# Reading a Binding Surface: An Antibody Fv on the NIP7 PUA Domain

The surface covered here is a mixed patch of helix, strand and loop, part greasy and part polar, on the PUA domain of rat NIP7, a protein involved in making the 60S ribosomal subunit. The binder is an antibody Fv, with a heavy and a light chain. Structures and binding outcomes alike are computed estimates; nothing here has been measured.

Target sequence: KYKVWIKPGAEQSFLYGNHVLKSGLGRITENTSQYQGVVVYSMADVPLGFGVAAKSTQDCRKVDPMAIVVFHQADIG

Starting design: VH: QVQLQQSGAELVKPGASVKLSCKASGYTFTADSMYWVKQRPGQGLEWIGEIIPLFDKTNFNEKFKSKATLTVDKSSSTAYMQLSSLTSEDSAVYYCTRGALFSYWGQGTLVTVSA VL: DIQMTQSPASLSVSVGETVTITCRASENISNGLAWYQQKQGKSPQLLVYAVSRLRDGVPSRFSGSGSGTQYSLKINSLQSEDFGSYYCQHNLKIPTTFGGGTKLEIK

Residue numbers simply count along each chain as shown, not by an antibody numbering scheme.

The light chain faces the target's helix (Q12, S13, Y16) and the loop after it. The heavy chain's CDR-H1 and CDR-H2 lie over H19, Y35, V52 and F71, while CDR-H3 reaches L21, M66 and I68. At the start, heavy F55 rests on the target's V52, F71 and Q73, heavy E50 hydrogen-bonds to H19, and light K93 lies against Y16.

Each round makes its substitutions in the incumbent, the best design so far. Try guessing before reading each answer.

## 1. Heavy S33A and heavy S103Q

Q: Do S33A in heavy CDR-H1 and S103Q in heavy CDR-H3, taken together, help or hurt the binder's binding to the target?

A: They help, by prediction, and the pair becomes the incumbent. Position 33 has the same light contact with the target's H19, I68 and F71 before and after. At 103, serine only grazes M66, whereas glutamine lies against it and its side chain hydrogen-bonds to the M66 backbone. Glutamine's longer polar side chain may account for the gain, though the two substitutions are not tested apart.

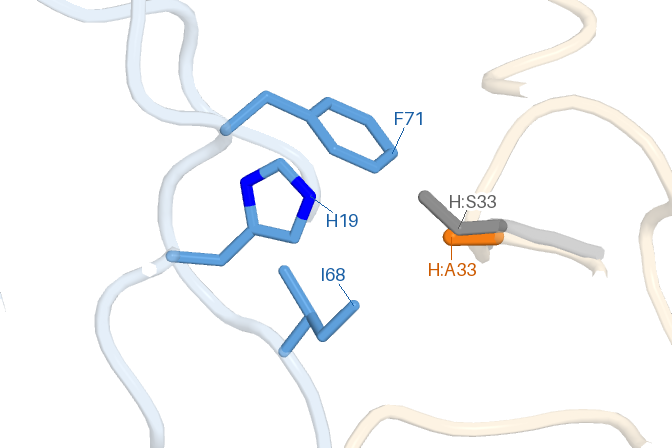
Close-up of heavy S33A near the target's H19, I68 and F71, with the old side chain gray, the new one orange and the target's residues blue. Each close-up shows one of several predicted models, with close polar atoms joined by dashes; the text counts only contacts that most of the models share.

## 2. Heavy A100Q and light R53S

Q: How would binding to the target shift if the incumbent took on heavy A100Q, in CDR-H3, and light R53S, in CDR-L2?

A: It would probably strengthen, and both substitutions are carried forward. Heavy A100 touches only the target's I68. Q100 covers H19, L21 and I68, and its side chain hydrogen-bonds to the H19 backbone. Light R53 has a marginal contact with S23, which S53 gives up. The new contacts at 100 plausibly outweigh that small loss.

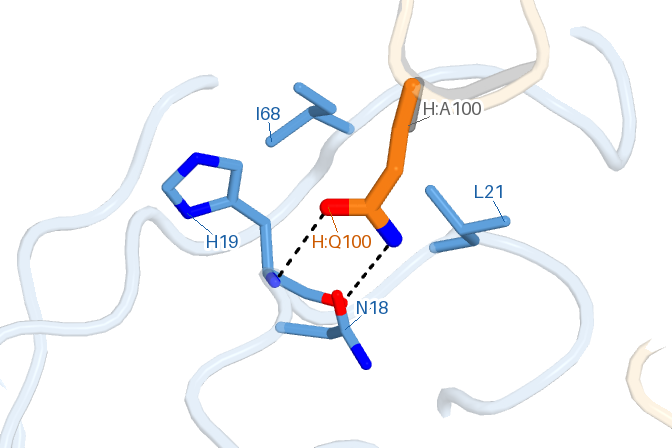
Close-up of heavy A100Q near the target's N18, H19, L21 and I68.

## 3. Heavy Y35T and light R55Y

Q: Could you give me your best estimate of whether heavy Y35T, in CDR-H1, with light R55Y, in CDR-L2, strengthens, weakens or preserves binding to the target?

A: Weakens it, by this estimate, and by a wide margin; the incumbent stays. Light Y55 actually gains contact with the target's M66, which R55 only brushes. Heavy T35 loses Y35's slight contact with H19, and heavy Q103 loses its hydrogen bond to the M66 backbone. Threonine has no aromatic ring, which may matter at 35, but the pairing leaves the blame unassigned.

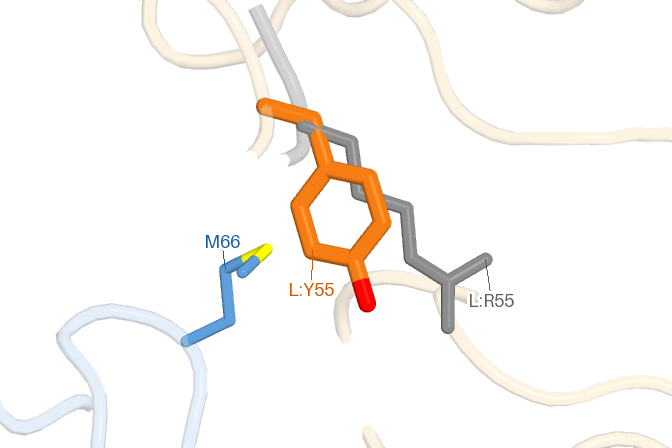
Close-up of light R55Y near the target's M66.

## 4. Heavy Q100I and light Y49N

Q: Are heavy Q100I, in CDR-H3, and light Y49N, in the framework, something I'd regret ordering, binding-wise?

A: Probably; predicted binding gets much worse, and the incumbent is kept. Heavy I100 still touches the target's H19 and L21, and adds N18, but it leaves I68 and loses the hydrogen bond to the H19 backbone. Light N49 remains against M66, as Y49 does. A likely factor is that isoleucine's side chain cannot hydrogen-bond, though Y49N could contribute too.

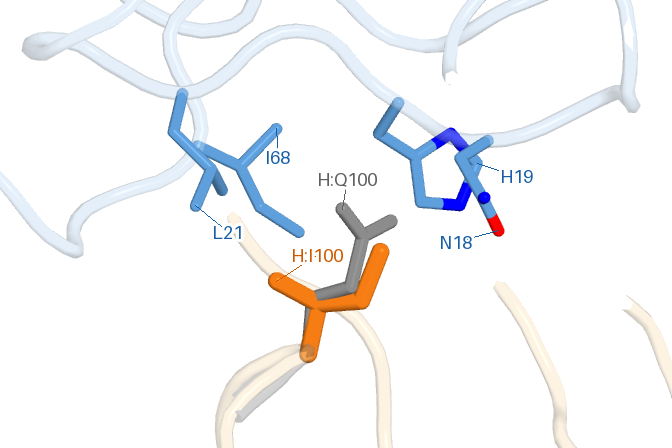
Close-up of heavy Q100I near the target's N18, H19, L21 and I68.

## 5. Heavy A33R and heavy F55T

Q: Is complex formation with the target favoured or disfavoured by heavy A33R, in CDR-H1, together with heavy F55T, in CDR-H2?

A: Strongly disfavoured, according to the model, so neither substitution is kept. In the incumbent, A33 sits lightly near the target's H19, I68 and F71, and F55 covers V52, F71 and Q73. The variant has no reliable predicted placement, so its new contacts cannot be read. Swapping small alanine for large, charged arginine is one plausible problem; losing the F55 ring is another.

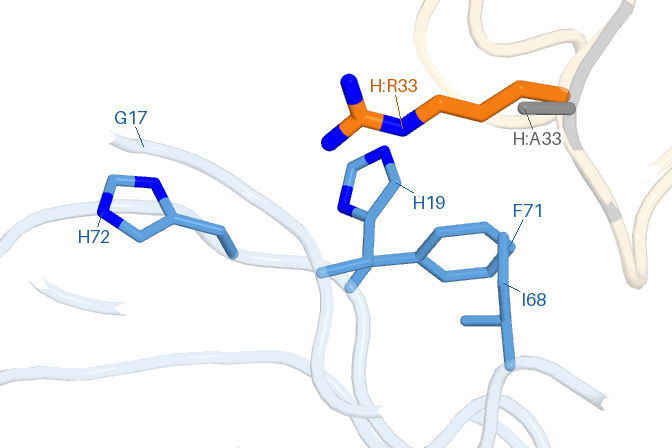
Close-up of heavy A33R, laid onto the earlier design's pose, near the target's G17, H19, I68, F71 and H72.

## 6. Heavy A33V and heavy I52W

Q: What's the likely effect of heavy A33V, in CDR-H1, combined with heavy I52W, in CDR-H2?

A: Likely a loss in binding, a plain one, and the incumbent stands. V33 keeps the same light contacts as A33. W52 still meets the target's H19 but no longer F71. Nearby, A31 loses its backbone hydrogen bond to K55, E50 its hydrogen bond to H19, and Q100 its contact with I68. Tryptophan's bulk may disturb these neighbours, although valine is also larger than alanine.

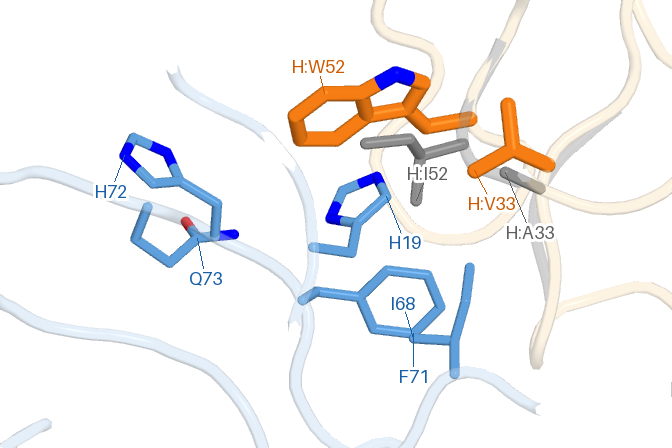
Close-up of heavy I52W and heavy A33V near the target's H19, I68, F71, H72 and Q73.

## 7. Heavy D32L and light K93L

Q: Do heavy D32L, in CDR-H1, and light K93L, in CDR-L3, help or hurt the binder's binding to the target?

A: They hurt it badly, by prediction, and are dropped. In the incumbent, D32 makes slight contact with the target's I68 and F71, while K93 lies along Y16. The model gives no trustworthy arrangement for the variant, so contacts cannot explain the fall. What is certain is that each substitution replaces a charged side chain with a greasy one, and that may be the trouble.

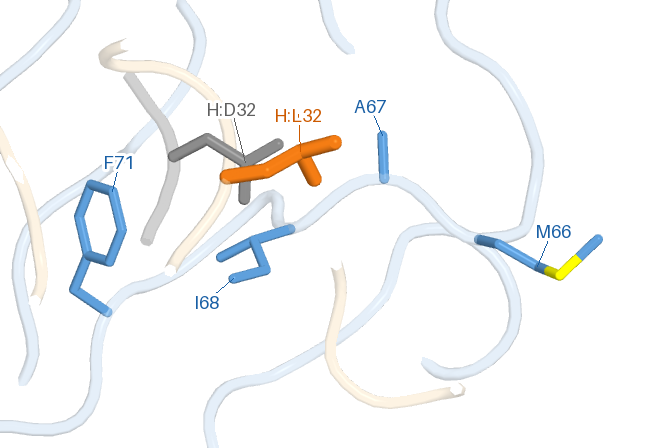
Close-up of heavy D32L near the target's M66, A67, I68 and F71.

## 8. Heavy Y35F and light K93S

Q: How would binding to the target shift if the incumbent took on heavy Y35F, in CDR-H1, and light K93S, in CDR-L3?

A: It would likely weaken, and severely, so the incumbent remains. F35 keeps the ring but lacks the hydroxyl, and its faint contact with the target's H19 goes. S93 still touches Y16. Heavy Q100 and the backbone of light N91 even pick up contacts with N18. The contacts therefore don't account for the size of the drop, and neither substitution can be singled out.

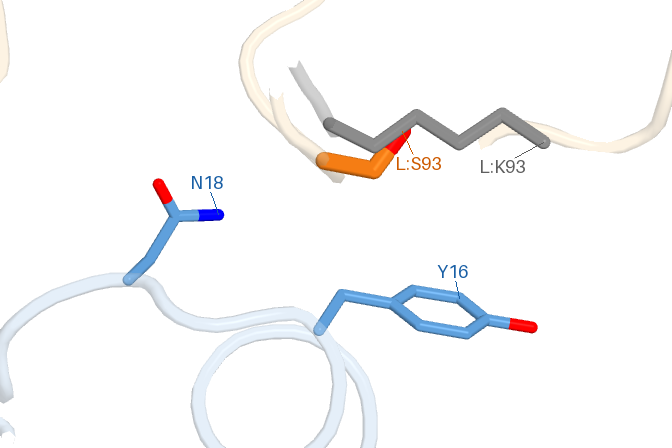
Close-up of light K93S near the target's Y16 and N18.

## 9. Heavy I52Y and heavy F55K

Q: Could you give me your best estimate of whether heavy I52Y with heavy F55K, both in CDR-H2, strengthens, weakens or preserves binding to the target?

A: Weakens it, by this estimate, and by a lot; the incumbent is unchanged. I52 normally rests on the target's H19 and F71, and F55 on V52, F71 and Q73. The variant's predicted position is too uncertain to show what replaces those contacts. One inference is that a charged lysine is a poor substitute for an aromatic ring beside V52 and F71, but I52Y may share the cost.

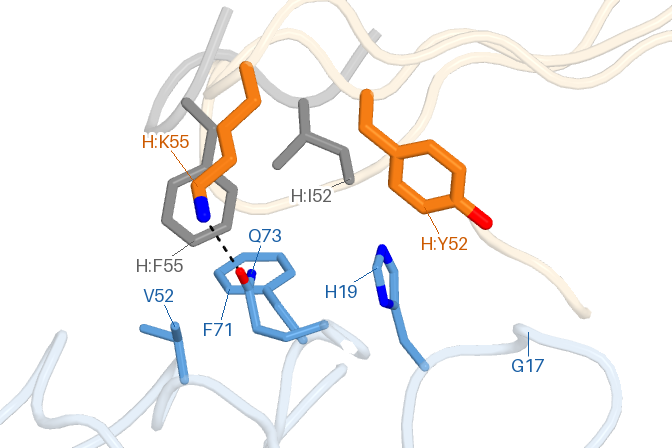
Close-up of heavy I52Y and heavy F55K near the target's G17, H19, V52, F71 and Q73.

## 10. Heavy Y35E and heavy Q100F

Q: Are heavy Y35E, in CDR-H1, and heavy Q100F, in CDR-H3, something I'd regret ordering, binding-wise?

A: Probably; binding is predicted to be far worse, and the incumbent holds. Before the change, Q100 hydrogen-bonds to the target's H19 backbone and covers H19, L21 and I68, while Y35 just reaches H19. Afterwards no dependable pose is available to compare. Phenylalanine's side chain cannot replace glutamine's hydrogen bond, a plausible contributor, but the new negative charge at 35 may matter as well.

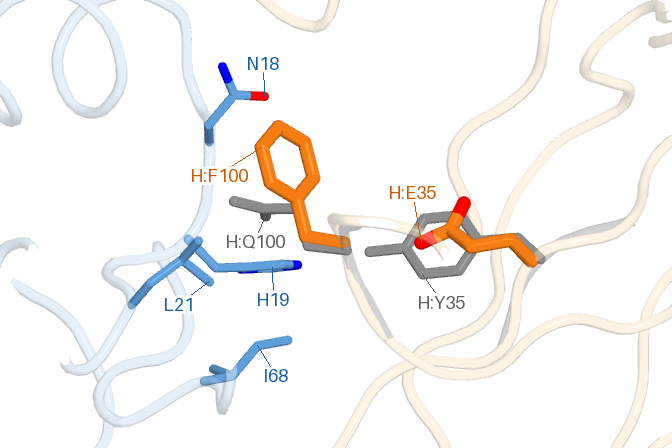
Close-up of heavy Q100F and heavy Y35E near the target's N18, H19, L21 and I68.

## 11. Heavy T30M and heavy I52L

Q: Is complex formation with the target favoured or disfavoured by heavy T30M, in CDR-H1, together with heavy I52L, in CDR-H2?

A: Neither; predicted formation is about the same, and the incumbent is retained. L52 rests on the target's H19 and F71 just as I52 does, which fits two greasy side chains of similar size. M30 loses T30's hydrogen bond to Y35, keeping only loose contact with Y35 and F71. Either that bond matters little here or something offsets it.

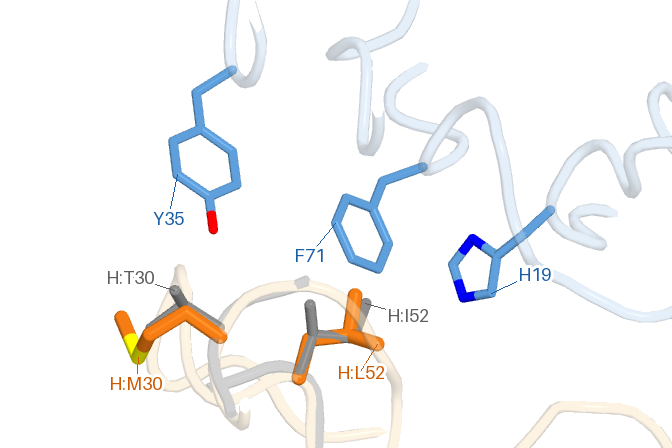
Close-up of heavy I52L and heavy T30M near the target's H19, Y35 and F71.

## 12. Heavy Y35S and heavy E50N

Q: What's the likely effect of heavy Y35S, in CDR-H1, with heavy E50N, in CDR-H2?

A: Likely a loss in binding, clear though not among the largest, and the incumbent stays. Neither S35 nor N50 holds a stable contact with the target, so E50's hydrogen bond to H19 disappears. Heavy I52 also leaves H19, heavy Q103 loses its bond to the M66 backbone, and light L92 leaves Q12. Asparagine is shorter than glutamate and uncharged, which may explain the lost H19 bond.

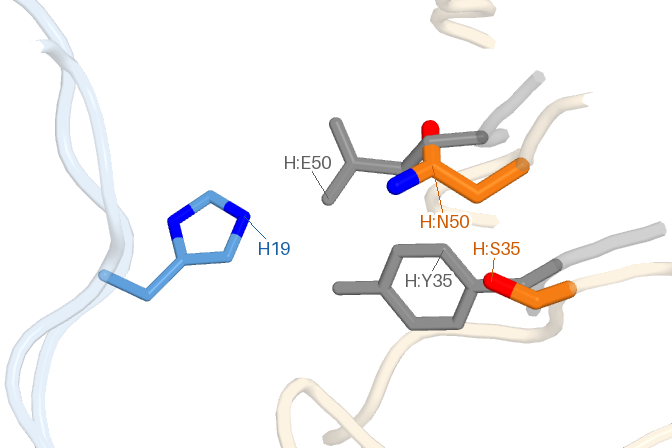
Close-up of heavy E50N and heavy Y35S near the target's H19.

## 13. Heavy A33I and light K93I

Q: Do heavy A33I, in CDR-H1, and light K93I, in CDR-L3, help or hurt the binder's binding to the target?

A: They hurt it greatly, by prediction, and are not adopted. I33 presses more fully against the target's H19, I68 and F71 than A33 does, and I93 still touches Y16. Yet heavy E50 loses its hydrogen bond to H19, heavy I52 leaves H19, and light L92 leaves Q12. Isoleucine's extra size at 33 may crowd its surroundings: more local contact need not mean better predicted binding.

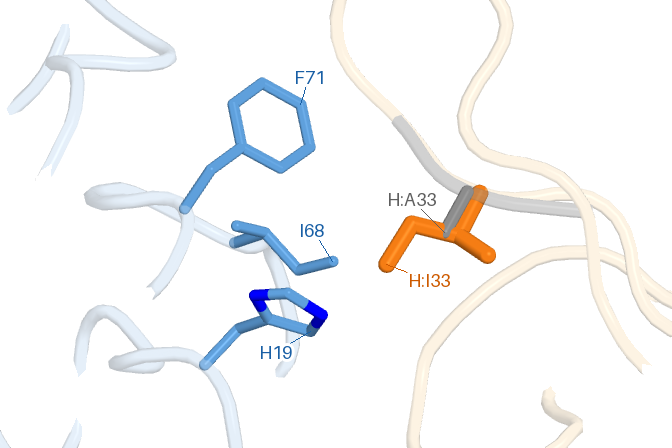
Close-up of heavy A33I near the target's H19, I68 and F71.

## 14. Heavy A31N and heavy Y35K

Q: How would binding to the target shift if the incumbent took on heavy A31N and heavy Y35K, both in CDR-H1?

A: It would likely weaken, by a large margin, leaving the incumbent in place. N31 hydrogen-bonds to the target's Q34 and Y35, replacing A31's backbone bond to K55. Heavy K57 gains bonds to the backbones of H72 and Q73, and Q100 trades its H19 backbone bond for one to N18. K35 has no lasting contact. On contacts alone this looks respectable, so they leave the loss unexplained.

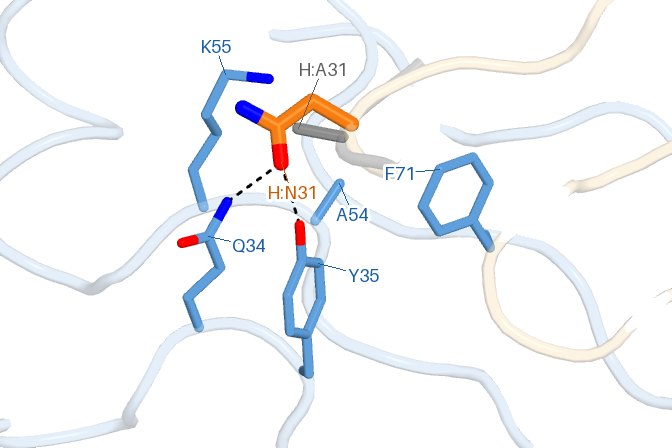
Close-up of heavy A31N near the target's Q34, Y35, A54, K55 and F71.

## 15. Heavy I52V and light I94K

Q: Could you give me your best estimate of whether heavy I52V, in CDR-H2, with light I94K, in CDR-L3, strengthens, weakens or preserves binding to the target?

A: Strengthens it, by this estimate, and both substitutions enter the incumbent. V52 stays on the target's F71 but gives up H19. Light I94 has no settled contact, whereas K94's side chain hydrogen-bonds to the G17 backbone; neighbouring L92 also reaches S13. The long, polar-tipped lysine is a plausible source of the gain, but I52V is not tested separately.

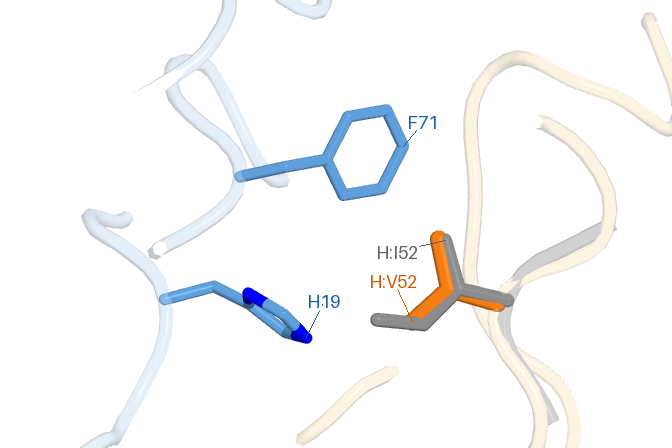
Close-up of heavy I52V near the target's H19 and F71.

## 16. Heavy D32I and light K93I

Q: Are heavy D32I, in CDR-H1, and light K93I, in CDR-L3, something I'd regret ordering, binding-wise?

A: Probably; predicted binding gets far worse, and the incumbent stays. I32 keeps a slight touch on the target's F71 but not I68, and I93 still meets Y16. Heavy A31 loses its backbone bond to K55 and Q100 leaves I68, while heavy K57 gains a bond to the Q73 backbone. Losing a charge at each position may be part of the cause.

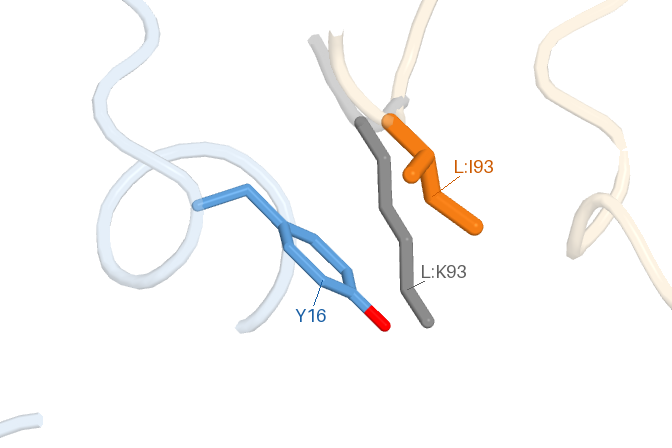
Close-up of light K93I near the target's Y16.

## The final design

The best design overall is the incumbent after round 15. It carries heavy S33A, I52V, A100Q and S103Q with light R53S and I94K, and is predicted to bind far better than the start.

Final design: VH: QVQLQQSGAELVKPGASVKLSCKASGYTFTADAMYWVKQRPGQGLEWIGEIVPLFDKTNFNEKFKSKATLTVDKSSSTAYMQLSSLTSEDSAVYYCTRGQLFQYWGQGTLVTVSA VL: DIQMTQSPASLSVSVGETVTITCRASENISNGLAWYQQKQGKSPQLLVYAVSSLRDGVPSRFSGSGSGTQYSLKINSLQSEDFGSYYCQHNLKKPTTFGGGTKLEIK

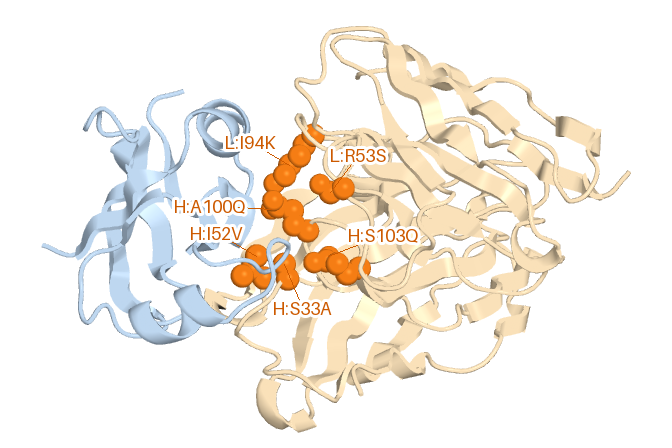
The whole final complex, target pale blue and binder pale orange, with the side chains that differ from the start as orange spheres.

## What this target wants from a binder

Every round pairs two substitutions, so these lessons are what the predictions favor, not isolated effects.

Over the target's H19, L21, M66 and I68, they favor glutamine at heavy 100 and 103, long enough to cover the surface and able to hydrogen-bond to its backbone. Isoleucine and phenylalanine at 100 both appear in designs predicted to bind much less well.

Over V52, F71 and Q73, keep the aromatic F55; threonine and lysine there both accompany large predicted losses. At heavy 52, a modest aliphatic side chain suits F71: valine is in the best design and leucine looks neutral, while tryptophan and tyrosine come with predicted losses. Keep heavy 33 small, since valine, isoleucine and arginine all coincide with a predicted drop in binding.

Leave heavy Y35 alone. Threonine, phenylalanine, glutamate, serine and lysine all go with predicted losses, despite its slight contact with the target. Heavy D32 and light K93 also look worth keeping: no uncharged replacement tried at either does well in prediction, though some keep their contacts. Heavy E50, which bonds to H19, is best retained too, on the thinner evidence of one paired round.

Near the helix, a lysine at light 94 that can reach the G17 backbone looks useful. Above all, avoid judging a substitution by its own contacts alone, because several that keep or add them still fare poorly in prediction.